A lysine stands out at this site on the target, an integrase catalytic domain-containing protein: in the starting design, two binder aspartates pair with its charge while two leucines lie against it. All structures and binding outcomes here are computed predictions, with no experiment behind them.

Target sequence: MEVLTTDITYLPFGHSMLYLSSIMDIYNGEIVAYKIDDKQDQSLVNDTLNQIDIPEGCILHSDQGSVYTSYAYYQLYEEKGIIRSMSRKGTPADNAPIESFHSSLKSETFYINNELNRSNHIVIDIVEKYIKNYNNNRIQQKLGYLSPVKYRELIA

Starting minibinder, 87 residues: QEEEEEEEEEKDEKKYKIILDLLDVYFEMDGKDKDEQEKLLIEFLKKKGLYENEKLVEEVKKIVEENNDRHEKYKKVNKALMKYVLQ

Structure prediction before any mutation:
Amino acid sequence: MEVLTTDITYLPFGHSMLYLSSIMDIYNGEIVAYKIDDKQDQSLVNDTLNQIDIPEGCILHSDQGSVYTSYAYYQLYEEKGIIRSMSRKGTPADNAPIESFHSSLKSETFYINNELNRSNHIVIDIVEKYIKNYNNNRIQQKLGYLSPVKYRELIA
Amino acid sequence: QEEEEEEEEEKDEKKYKIILDLLDVYFEMDGKDKDEQEKLLIEFLKKKGLYENEKLVEEVKKIVEENNDRHEKYKKVNKALMKYVLQ
């Protein structure tokens, strides 16, 4: 675990909204932490980052969102020995892997199951089942047709 | 009125779990040929007690036969389940 990326995506359903904060290990594309909440605030991203034991000197990449530039998030960087990296404005390719993951989650299940998306816990269950399958079962050509978890286990 | 809303939510929760478990099958179908994908889908229907629904079974077999793309098969089977299970 040397370079991580993080981002938030919106999960709209009916008149409601949930927010998914994810952290991805760029090496194998594994989602190593995530949190879903009905508020897009500082606690969402702090709680996501606090789920993982990050090696000192690890790079954490994000966009320039206010939650990532906040003093509270900076304190977490310092406490954990994490090196901050941020996309420049107008360079969306820097976060392409996690944006691609969020896009796939939505297109492969969330939008297809729109008629089921009636409550927070249903949406949460959908997202959690997708992430579990993605990590353990999503075969990727760049990983030699292994899933993120299988690839990590092979090189462990 | 509150009790009716809770009962409807519980029914919806039970029904959506069948559809949600189809996502597991979608991932299992990756790298499989049409015959094996059909077997996985039929086994899923048996596990969920849906194999007795002859129209659903026939529609699922037709979907697997008529489509080459795994994602399109998943989308169409999902829609068929919503039609026969969630209504």
């Amino acid at each position: 675990m040397e370079v991580l990326t993080t981002d938030i995506t919106y999960l709209p359903f009916g008149h409601s909204m949930l927010y998914l904060s994810s952290i991805m290990d760029i090496y194998n594309g594994e989602i190593v932490a995530y949190k879903i909440d009905d508020k897009q605030d500082q606690s969402l991203v702090n709680d996501t980052l606090n789920q993982i034991d990050i090696p000192e000197g690890c790079i954490l990449h994000s966009d320039q969102g206010s939650v990532y530039t906040s003093y509270a998030y900076y304190q977490l960087y310092e406490e954990k020995g994490i090196i901050r990296s941020m996309s420049r404005k107008g360079t969306p390719a820097d976060n392409a892997p996690i944006e691609s993951f969020h896009s796939s989650l939505k297109s492969e299940t969330f939008y297809i199951n729109n008629e089921l998306n009636r409550s927070n816990h249903i949406v949460i269950d959908i997202v959690e089942k997708y992430i579990k399958n993605y990590n353990n079962n999503r075969i990727q050509q760049k990983l030699g047709y292994l899933s993120p978890v299988k690839y990590r286990e092979l090189i462990a | 009125q509150e009790e009716e809303e809770e009962e409807e939510e519980e029914k919806d929760e039970k029904k959506y779990k069948i559809i949600l478990d189809l996502l597991d099958v979608y991932f299992e179908m990756d790298g499989k040929d049409k015959d094996e994908q059909e077997k996985l889908l039929i086994e899923f229907l048996k596990k969920k007690g849906l194999y007795e629904n002859e129209k659903l079974v026939e529609e699922v077999k037709k979907i697997v036969e008529e489509n080459n793309d795994r994602h399109e098969k998943y989308k169409k089977v999902n829609k068929a389940l919503m039609k026969y299970v969630l209504q």

That lysine is target K129, on a mostly helical surface that the binder meets with helices 1 and 4. Mutations are always in the binder, and "the parent" means the best design so far.

## Mutant 1: D30Q

The interface after D30Q is predicted to be more stable. In a binder loop, D30 only grazes target I139. Q30 rests against it and hydrogen-bonds to the backbone of target N137 and I139, probably because glutamine reaches farther and can donate hydrogen bonds. Binder F27 loses target Y134, but Q30 is carried forward.

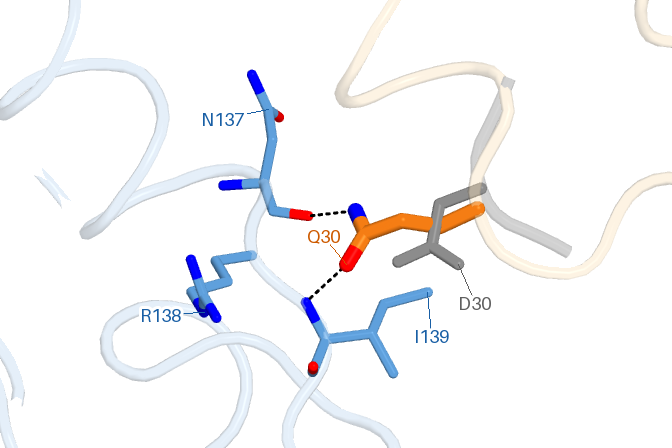
D30Q beside target N137, R138 and I139, with the old side chain gray, the new one orange and target residues blue. Only one of the repeated predictions is pictured each time, with dashes for its possible hydrogen bonds; the text counts only contacts that most of the models share.

## Mutant 2: K17R

For K17R, the computed call is weaker binding than the parent's. On helix 1, K17 hardly reaches target D125, whereas arginine forms a salt bridge with it. Contacts also appear elsewhere, so they don't explain the setback. K17 stays.

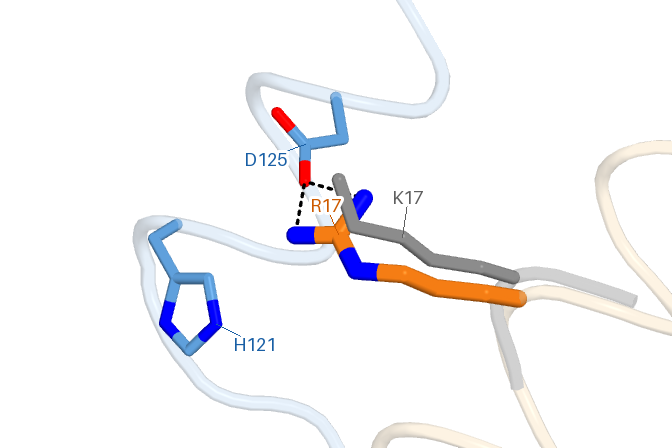
K17R with target H121 and D125.

## Mutant 3: Y16W, Y26H, Y74Q

Combine Y16W, Y26H and Y74Q, and the modelled hold is far looser. On helix 1, W16 still lies against target L116 and I122 but lacks tyrosine's hydrogen bond to D125, while H26 lets go of target E108. On helix 4, Q74 trades target I112 for E108 and a bond to its backbone. Lost aromatic packing may matter, though no single mutation can be blamed. None is kept.

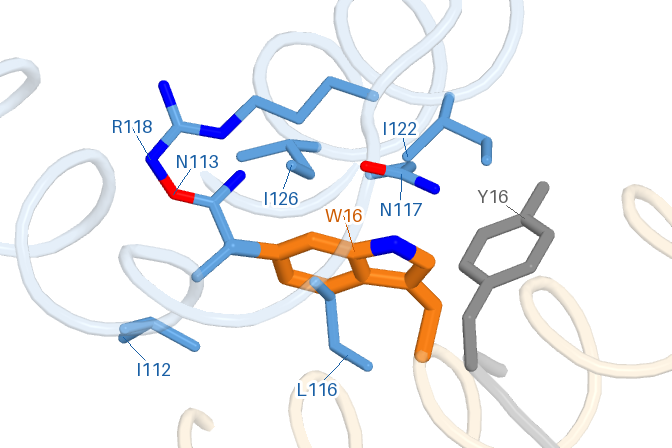
Y16W among target N113, L116, I122 and I126.

## Mutant 4: L23S

After L23S, the interface is expected to be much less stable. L23, on helix 1, sits against target T109, K129 and Y130. With serine, the binder cannot be placed reliably, so there are no new contacts to read. Presumably a small polar group is a poor filler for this spot. The parent stands.

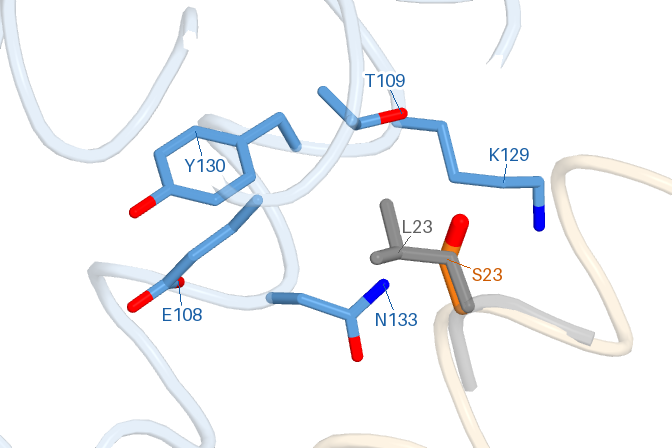
L23S overlaid on the parent's pose, near target T109, K129 and Y130.

## Mutant 5: M82F

M82F weakens predicted binding relative to the parent. Both side chains reach from helix 4 to target E115 and L116, so the contacts offer no clear cause. Flexible methionine may fit better than a rigid ring, and it stays.

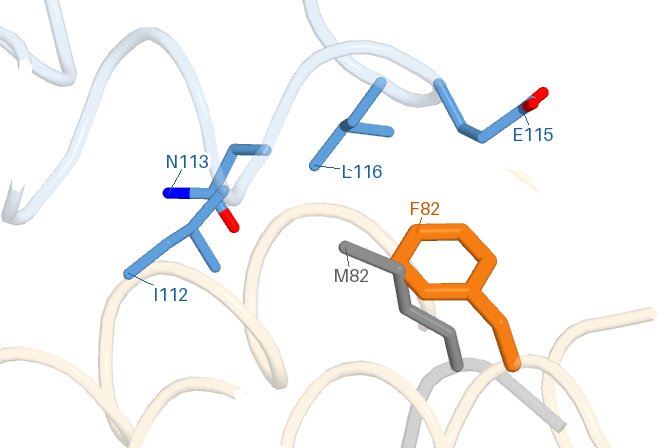
M82F with target I112, N113, E115 and L116.

## Mutant 6: F27I

With F27I, the computed hold is far looser. The ring on helix 1 spans target Y130, N133, N137 and R138, and isoleucine keeps only the last two. Binder Q30 also loses its bond to target N137. This patch seems to need the ring's breadth, and F27 is retained.

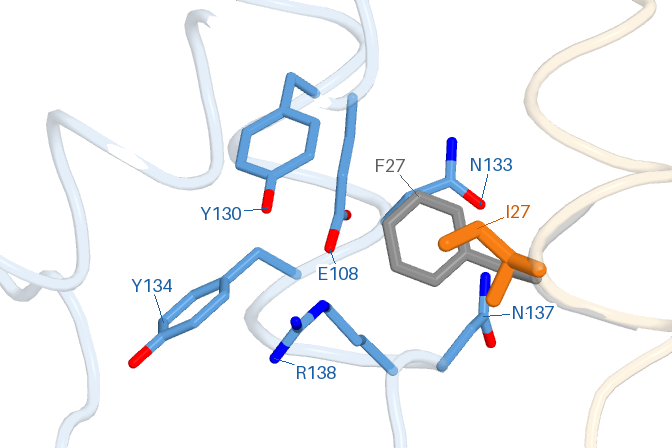
F27I among target Y130, N133, Y134, N137 and R138.

## Mutant 7: L23I

L23I gives an interface predicted to be more stable. Isoleucine keeps target T109 and K129 but gives up Y130. Elsewhere, binder D24 settles against K129 as L20 leaves it, and binder H71 gains a bond to the backbone of target E108. The β-branched shape may fit better while staying nonpolar, though the contacts don't settle that. I23 joins the parent.

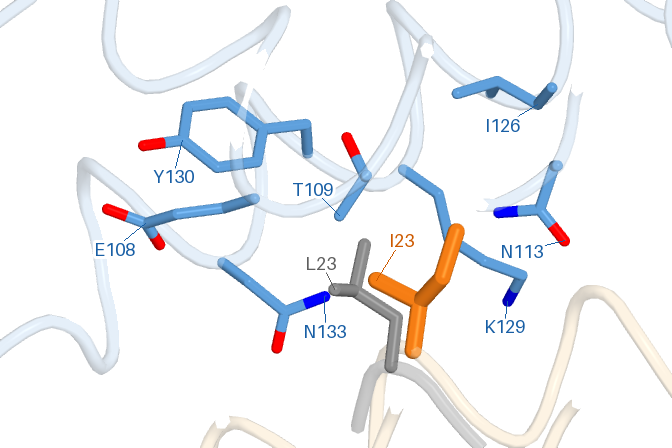
L23I with target T109, K129, Y130 and N133.

## Mutant 8: I23M, Y26F, K75E

For I23M, Y26F and K75E together, the prediction is greatly weakened binding. M23 exchanges target T109 for Y130. F26 still touches target E108 but has no hydroxyl to bond with it. On helix 4, E75 abandons target I112 and only brushes Y111. Any of these losses could contribute, and all three mutations are dropped.

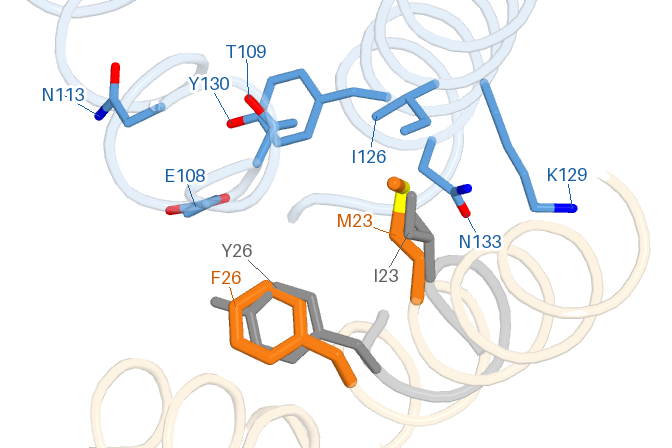
I23M and Y26F with target E108, T109, K129 and Y130.

## Mutant 9: H71R

H71R loosens the modelled hold. From helix 4, histidine bonds to the backbone of target S107 and E108 and leans on E108 and I112. Arginine merely skims S107 and E108, suggesting that the compact ring is better placed to reach this backbone. H71 stays.

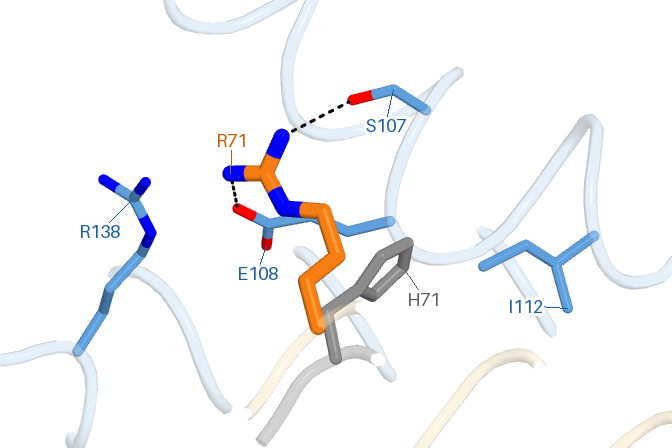
H71R near target S107, E108 and I112.

## Mutant 10: K75L

The interface after K75L is computed to be less stable. Leucine contacts target I112 just as lysine does, so the extra hydrophobicity brings no new partner. Binder D24 loses its packing against target K129, but the cause remains unclear. K75 is retained.

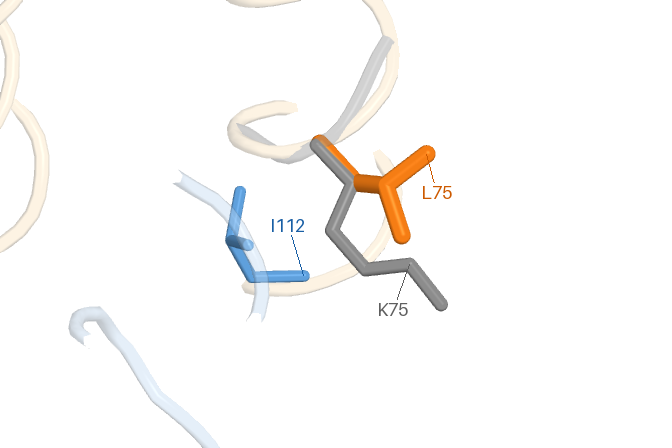
K75L beside target I112.

## Mutant 11: K15M, Y16L, I19V

K15M, Y16L and I19V together improve predicted binding over the parent. All sit on helix 1. M15 reaches target L116, where lysine has no lasting contact. L16 lies against target I122, D125 and I126, replacing tyrosine's contacts with L116 and R118. V19 keeps target L116 and adds N113 and I126.

Binder D12 also gains L116 and a salt bridge to target R118, while binder D21 loses its bridge to K129. Better coverage of the hydrophobic patch is a plausible explanation, but the credit belongs to the set. All three are carried forward.

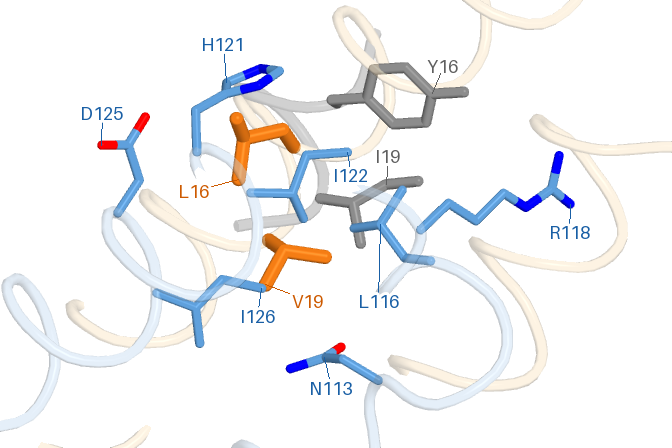
Y16L and I19V among target N113, L116, I122, D125 and I126.

## Mutant 12: I23Q

Make I23Q, and the expected hold is far looser. Isoleucine touches target T109, K129 and N133. Glutamine loses T109 while hydrogen-bonding to N133 and the backbone of I126 and Y130. Those bonds probably fail to repay the cost of taking an amide out of water, consistent with polar serine's poor showing. I23 stays.

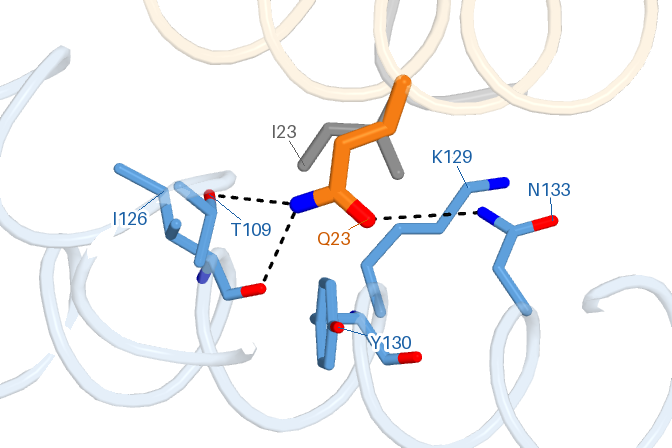
I23Q with target T109, I126, K129, Y130 and N133.

## Mutant 13: L16Q

After L16Q, the predicted interface is much less stable. Glutamine keeps target I122 and bonds to D125 but loses I126, as does binder V19. Here too, a hydrogen bond seems a poor exchange for nonpolar packing. L16 is kept.

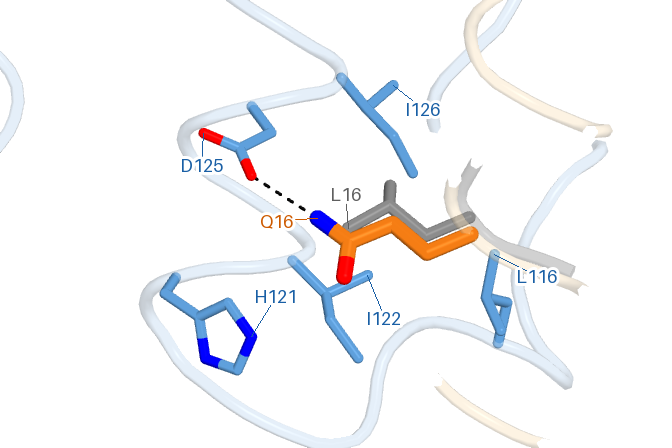
L16Q near target I122, D125 and I126.

## Mutant 14: M15L, L16Y, H71R

For M15L, L16Y and H71R, the computed call is much weaker binding. L15 scarcely reaches target L116, and Y16 bonds to target D125 but leaves I126. R71 gains a salt bridge to target E108 while losing the bond to the S107 backbone. H71R is unfavorable alone in an earlier parent, but its share here is unknown. The parent is unchanged.

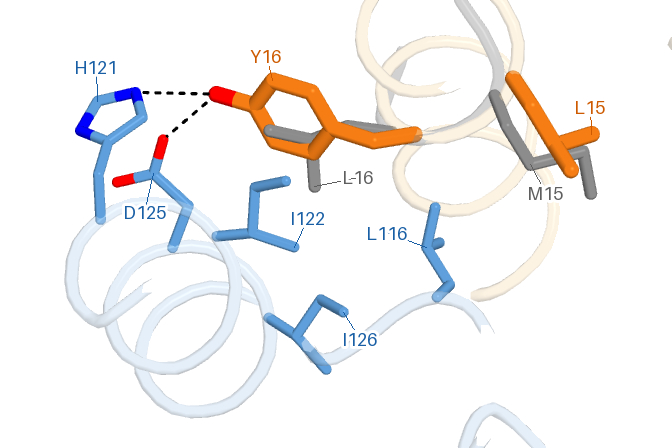
L16Y and M15L with target L116, I122, D125 and I126.

## Mutant 15: L16F, Y26F, F27I

L16F, Y26F and F27I leave the modelled hold far looser. In the parent, these positions cover the target's I122/I126 patch, E108 and the stretch from Y130 to R138, respectively. The mutant yields no trustworthy placement to compare. F27I is a suspect, given its result alone, and none of the three is kept.

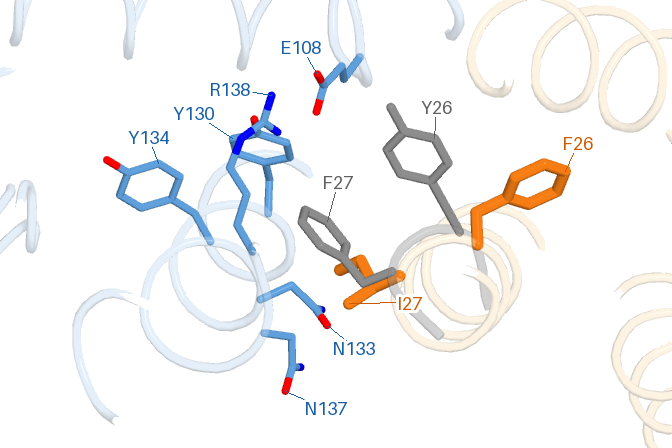
F27I and Y26F overlaid on the parent's pose, near target E108, Y130, N133 and R138.

## What this target wants

The best design is mutant 11, which carries K15M, Y16L, I19V, L23I and D30Q and is predicted to bind far better than the start, with a confidently modelled interface.

Final sequence: QEEEEEEEEEKDEKMLKIVLDLIDVYFEMQGKDKDEQEKLLIEFLKKKGLYENEKLVEEVKKIVEENNDRHEKYKKVNKALMKYVLQ

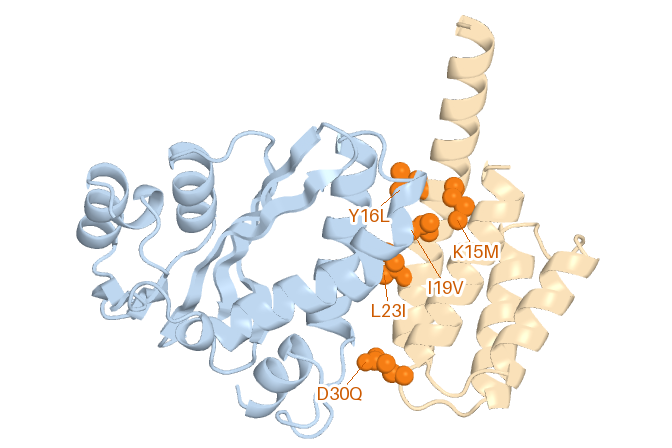
The final complex, with the target pale blue, the binder pale orange and side chains that differ from the start as orange spheres.

The predictions favor a nonpolar stripe along binder helix 1: M15, L16, V19 and L20 over target L116, I122 and I126, a branched I23 against T109 and K129, and an aromatic F27 beside Y130. Polar residues flank it, with binder D12 and D24 pairing with target R118 and K129, and Q30 bonding to backbone at N137 and I139. Around target E108 and I112, they favor keeping binder Y26, H71, Y74 and K75, with M82 beside target L116. Support for M15, V19, Y26 and Y74 comes only from combined mutations, and D12, L20 and D24 are never varied.

The predictions disfavor polar side chains at 16 and 23, isoleucine at 27, arginine at 17 or 71, leucine at 75 and phenylalanine at 82. They also advise against buying a hydrogen bond at the expense of packing along the stripe.